User: How can a nanobody grip a site that mixes greasy side chains with charged ones and exposed backbone? Burying the first is favourable, but polar groups need partners when they lose their water. The target is a bacteriophage protein.

Target sequence: MSCDKKRLAFVYLFEYKYMQSDEKPLFWVGSSKKDLCALPAEVRQFFGHALDVAQRGSHHQAAKVLRSFGGAGVLEIVEDDAAGTYRAVYTVRYREAVFVLHCFQKKSKCGIATPSEEMDIVRSRLKVVEILAKELRSGKTYH

Starting nanobody: QVQLQESGGGLVQAGGSLRLSCAASGNISDFLIMGWYRQAPGKEREFVAAILFLGGTLYADSVKGRFTISRDNAKNTVYLQMNSLKPEDTAVYYCASNFDDYWGQGTQVTVSS

Structure prediction before any mutation:
Amino acid sequence: MSCDKKRLAFVYLFEYKYMQSDEKPLFWVGSSKKDLCALPAEVRQFFGHALDVAQRGSHHQAAKVLRSFGGAGVLEIVEDDAAGTYRAVYTVRYREAVFVLHCFQKKSKCGIATPSEEMDIVRSRLKVVEILAKELRSGKTYH
Amino acid sequence: QVQLQESGGGLVQAGGSLRLSCAASGNISDFLIMGWYRQAPGKEREFVAAILFLGGTLYADSVKGRFTISRDNAKNTVYLQMNSLKPEDTAVYYCASNFDDYWGQGTQVTVSS
């Protein structure tokens, strides 16, 4: 169910310049949808719900702000399962869309893994989000 | 699935120009973010440029002002115009779709002094 949201986000991107919606479209950056769809079904449903809450302009009570992104409204939600700990990272700062930046499994057994590589992916994708948000804001001005 | 075919690579003198092309086929949803990466021998693959469906662009600082990314949505093709080429631009250049999700096979660009 949450795996079908990619189609809705792309439809909103293509048609957005002429319509307003009560909830933000969902946009999957890079492989983020493919990565979420590879997670266990219960985890996918939990993250899908959190993203749906974000699309309505609210925050899931379990979502945490990632402070290293300087108040850019980058949120992380964590779900534990028998097989491991899973994370989804997304931003709610932009009125144009909720952007899903990264979905991954934390593989560390003990203590805090510092997934600097996973955060580098988030940083890289956030640069693209800046441009995507500008395009969505100026959609009526494109020929 | 997404298929990406790069072309236009080759050998060029420093200060010269080269135009890369990437023909894409597949679902239109996979073409919203198209781009170029490059990898020099012994180095990690690095971002060069990206272009969005509606024309927004992003460039690596090392190529701003020298490289121009463009797209022809009717032909489903993305171009990288590379001007004022330097020996440090020598690399295999990869076309990518959906930002960093799908990759082509790469085309070699060699800039001689």

Model: Shape and polarity have to be weighed together at each position. The structures and outcomes here are all computed predictions, untested by experiment. Numbering runs sequentially along each chain, not by an antibody scheme, and residues are the binder's unless marked as the target's. Each round is compared with the incumbent, the best design so far.

User: Is the S29R, F31M variant predicted to bind better or worse than the start?

Model: Worse; predicted binding drops. In CDR1, S29 rests against target F10, while F31 has no steady contact. The variant has no reliable pose, and neither substitution can be blamed alone.

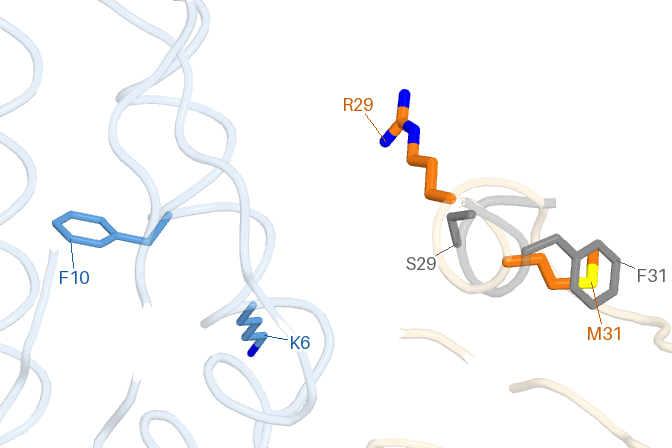
S29R and F31M near target K6 and F10, with old side chains gray, new ones orange and target residues blue. Here and below, any dashes link polar atoms that lie close in one sampled model; the description keeps to bonds found in a majority of the models.

User: Would D30A with L52E bind less well?

Model: Yes, less well, as modelled. D30 in CDR1 has no regular partner, but L52 in CDR2 lies against target I131, L132 and E135. A carboxylate may suit that greasy, partly acidic patch poorly, though the substitutions come together and the new pose is uncertain.

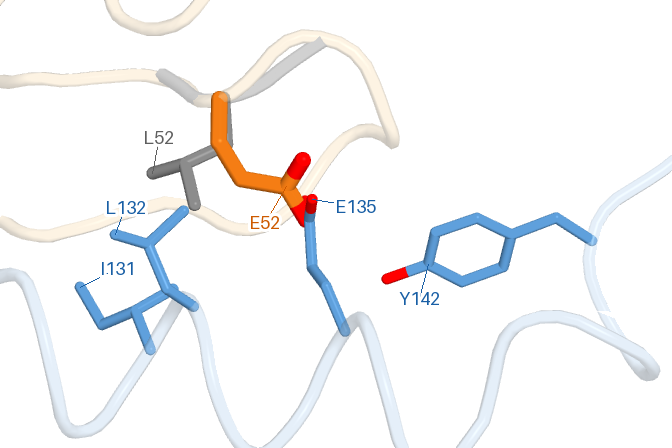
L52E laid onto the earlier pose, by target I131, L132 and E135.

User: Does G56T with D100N improve binding?

Model: No, predicted binding declines. The G56 backbone in CDR2 hydrogen-bonds to target E135, and D100 in CDR3 forms a salt bridge with target R125. Restricting the backbone or removing the charge could each hurt, but no dependable pose emerges.

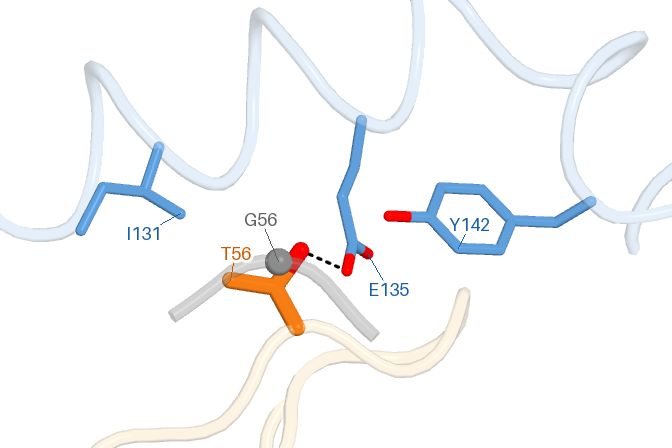
G56T beside target I131, E135 and Y142.

User: Characterise the effect of G55S.

Model: Unfavourable: computed binding suffers, so the start remains the incumbent. G55 in CDR2 only grazes target E135 and Y142, and the variant cannot be placed with confidence. Perhaps the loop needs glycine's flexibility.

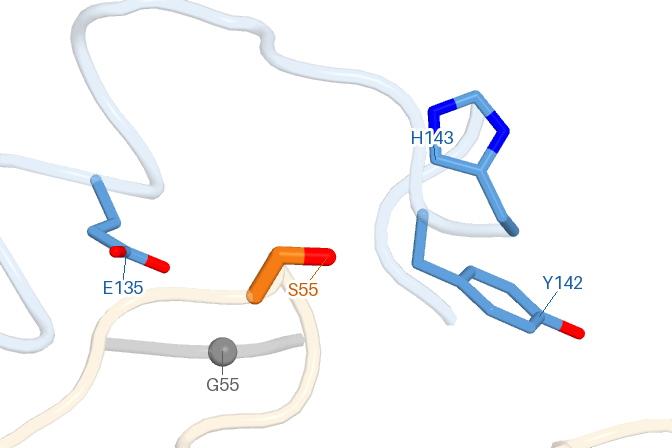
G55S near target E135, Y142 and H143.

User: I'm deciding whether to order L52M. Better or worse?

Model: Far better; predicted binding improves greatly, making this the incumbent. M52 keeps target I131 and E135 and touches target V128 in place of L132. The pose shifts: F53 meets target K6, L54 trades target Y142 for F10, and N98 hydrogen-bonds to the backbone of target W28. Methionine, still hydrophobic but unbranched, may let the loops settle more snugly.

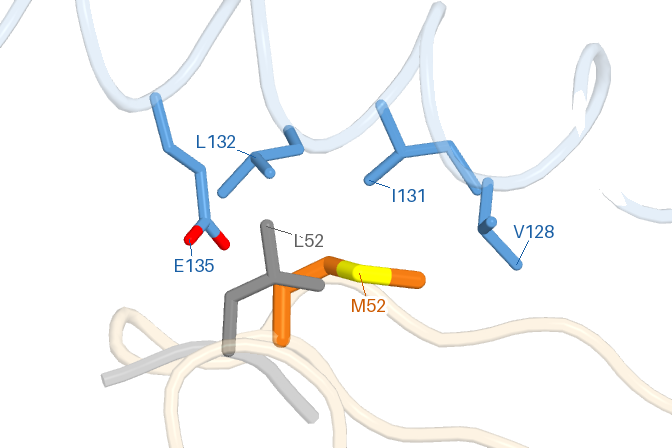
L52M among target V128, I131, L132 and E135.

User: Would Y102F bind less well than that incumbent?

Model: No, about as well in the predictions, and it is not kept. Y102 in CDR3 leans on target K34, whereas phenylalanine, lacking the hydroxyl, makes no lasting contact. That contact seems to matter little.

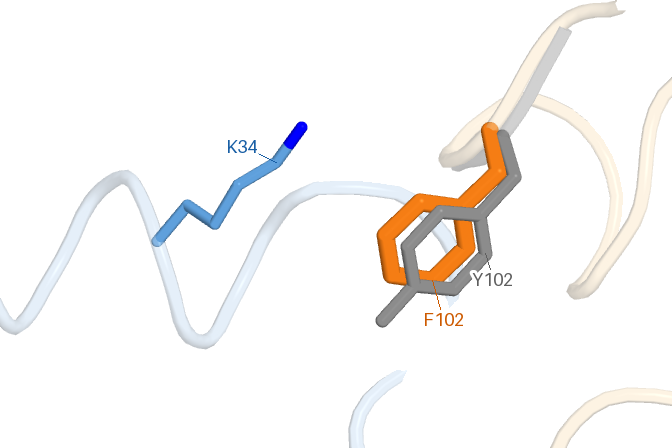
Y102F with target K34.

User: Does D100W improve on the incumbent?

Model: No, modelled binding declines sharply. A bulky, neutral ring cannot replace the salt bridge to target R125 and may also crowd the site. No convincing pose is found.

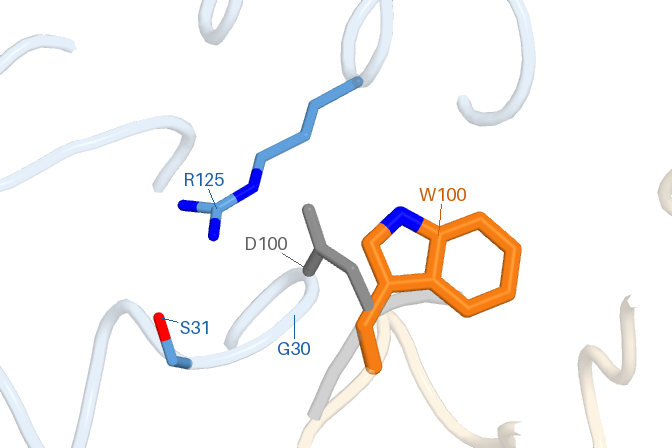
D100W laid onto the earlier pose, by target G30, S31 and R125.

User: What is the effect of F53N?

Model: Unfavourable: predicted binding suffers. F53 in CDR2 sits against target K6 and F10, while asparagine, in a different pose, merely brushes target L13. The small amide probably cannot replace the ring's nonpolar surface.

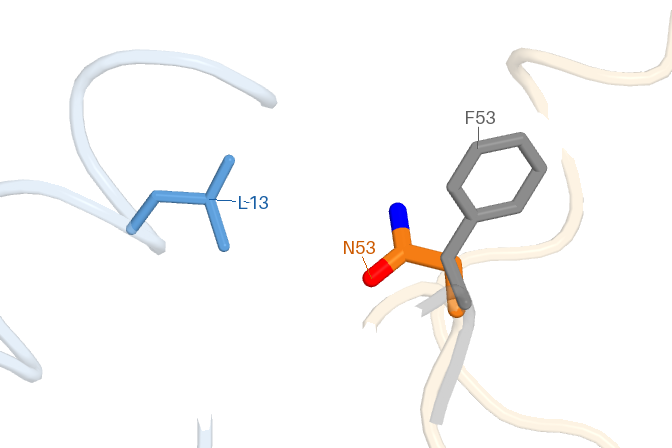
F53N near target L13, with the old binder laid onto the new pose.

User: Does F99M bind better or worse?

Model: Better; computed binding improves, and F99M joins L52M in the incumbent. This CDR3 side chain keeps target R125 and V128 but leaves target S124. N98 gains contact with target V29, and D100 hydrogen-bonds to the backbone of target S31, which D101 no longer touches. A slimmer side chain may help its neighbours approach the target loop.

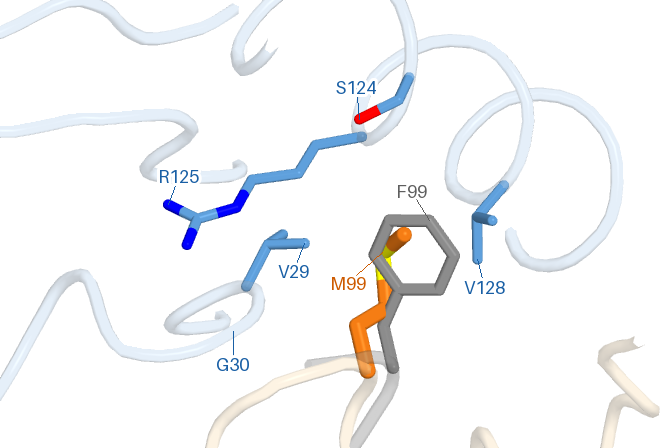
F99M with target V29, G30, S124, R125 and V128.

User: Would D100L bind less well?

Model: Yes, far less well, by prediction, and with no trustworthy pose. Leucine branches like aspartate but can neither pair with target R125 nor hydrogen-bond through its side chain to target S31. Shape alone appears insufficient here.

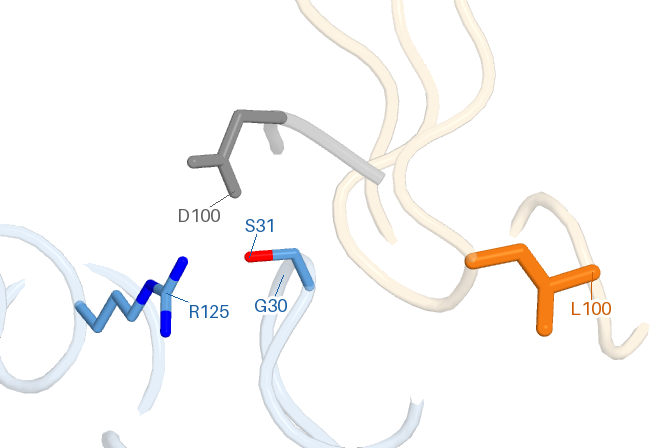
D100L laid onto the earlier pose, near target G30, S31 and R125.

User: Is binding improved in the N98Q version?

Model: No, it is predicted to fall steeply. N98 in CDR3 hydrogen-bonds to the backbone of target W28 and G30 and nestles against target V29. Glutamine's extra methylene plausibly pushes the same amide out of register, though its pose is unresolved.

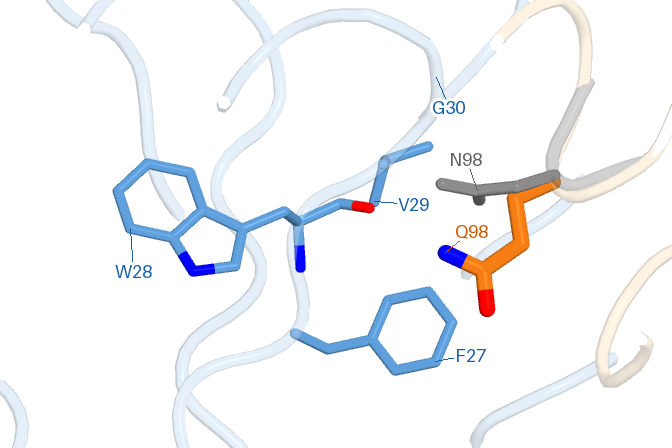
N98Q laid onto the earlier pose, along target F27, W28, V29 and G30.

User: Characterise S29R with F31M on the present incumbent.

Model: Favourable: predicted binding improves, and both are carried forward. By now neither S29 nor F31 has a steady partner. M31 gains none, and R29 sits near target K17, a like charge, so the contacts do not explain the gain. This pair hurt the starting design, which suggests that its effect depends on the surrounding interface.

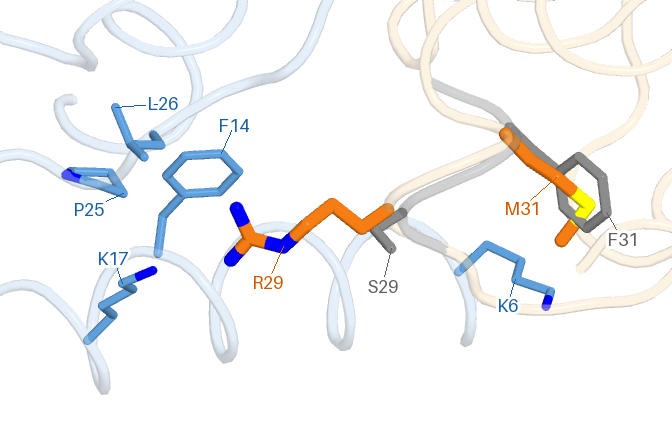
S29R and F31M with target K6, F14, K17, P25 and L26.

User: Is L58W with D100P better or worse?

Model: Far worse; expected binding drops, leaving no reliable pose. L58 in CDR2 skims target K127, V128 and I131, where tryptophan may not fit. Proline removes the carboxylate from a position bonded to target S31 and R125, and constrains the loop. Either could be responsible.

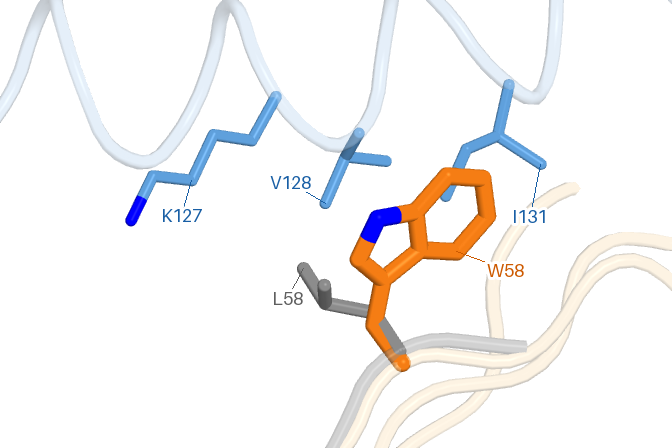
L58W laid onto the earlier pose, by target K127, V128 and I131.

User: Would I33L with D100T bind less well?

Model: Yes, far less well as modelled, and the pose is uncertain. I33 in CDR1 fits against target F27, V128 and L132, where leucine's different branching might matter. But threonine also removes the charge facing target R125, so the cost of I33L alone is unknown.

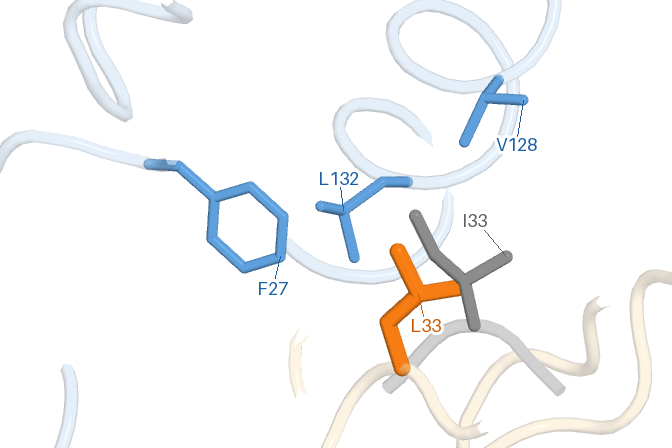
I33L among target F27, V128 and L132.

User: Does M99F improve binding?

Model: No, predicted binding declines greatly, so M99 stays. Phenylalanine regains target S124 alongside R125 and V128, but D100 loses its hydrogen bond to target S31. This mirrors F99M and suggests that the neighbour's bond outweighs the extra packing.

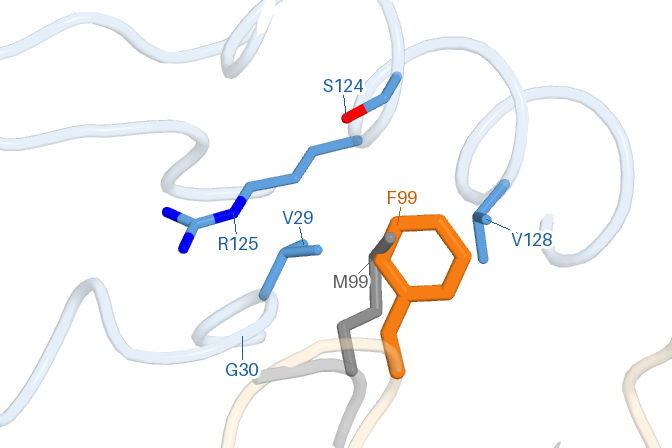
M99F with target V29, G30, S124, R125 and V128.

User: Which design comes out best overall?

Model: The one carrying S29R, F31M, L52M and F99M. It is predicted to bind far better than the start, with a confidently modelled interface.

Final sequence: QVQLQESGGGLVQAGGSLRLSCAASGNIRDMLIMGWYRQAPGKEREFVAAIMFLGGTLYADSVKGRFTISRDNAKNTVYLQMNSLKPEDTAVYYCASNMDDYWGQGTQVTVSS

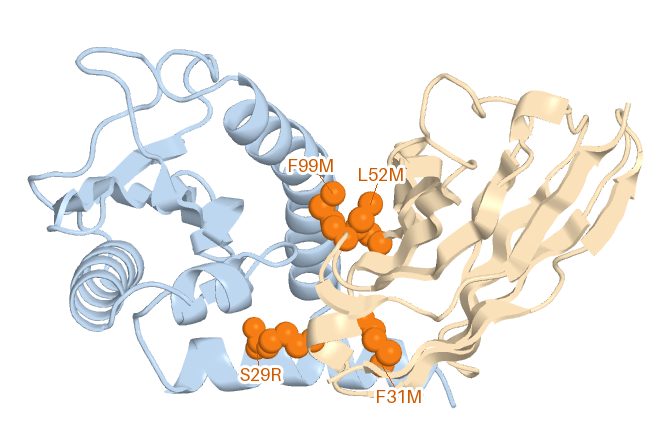
The final complex, target pale blue and binder pale orange, with side chains that differ from the start as orange spheres.

User: What does this target want from a binder?

Model: The predictions favour hydrophobic packing edged by precise polar contacts. L32, I33 and F53 together cover target F10, F27, V128 and L132. Flexible methionine is preferred at 52, against target I131, L132 and E135, and at 99, against target R125 and V128. The backbone from F53 to G56 hydrogen-bonds to target E135, with glycine favoured at 55.

In CDR3, they favour a short amide at 98 for the backbone of target W28 and G30, and aspartate at 100 for target S31 and R125. D101 pairs with target K34, though no substitution probes it. R29 and M31 help as a pair in the later design, for unclear reasons.

The predictions argue against lengthening N98, removing the charge at 100, restoring phenylalanine at 99 or putting a small polar residue at 53. Less certainly, they also disfavour an acid at 52.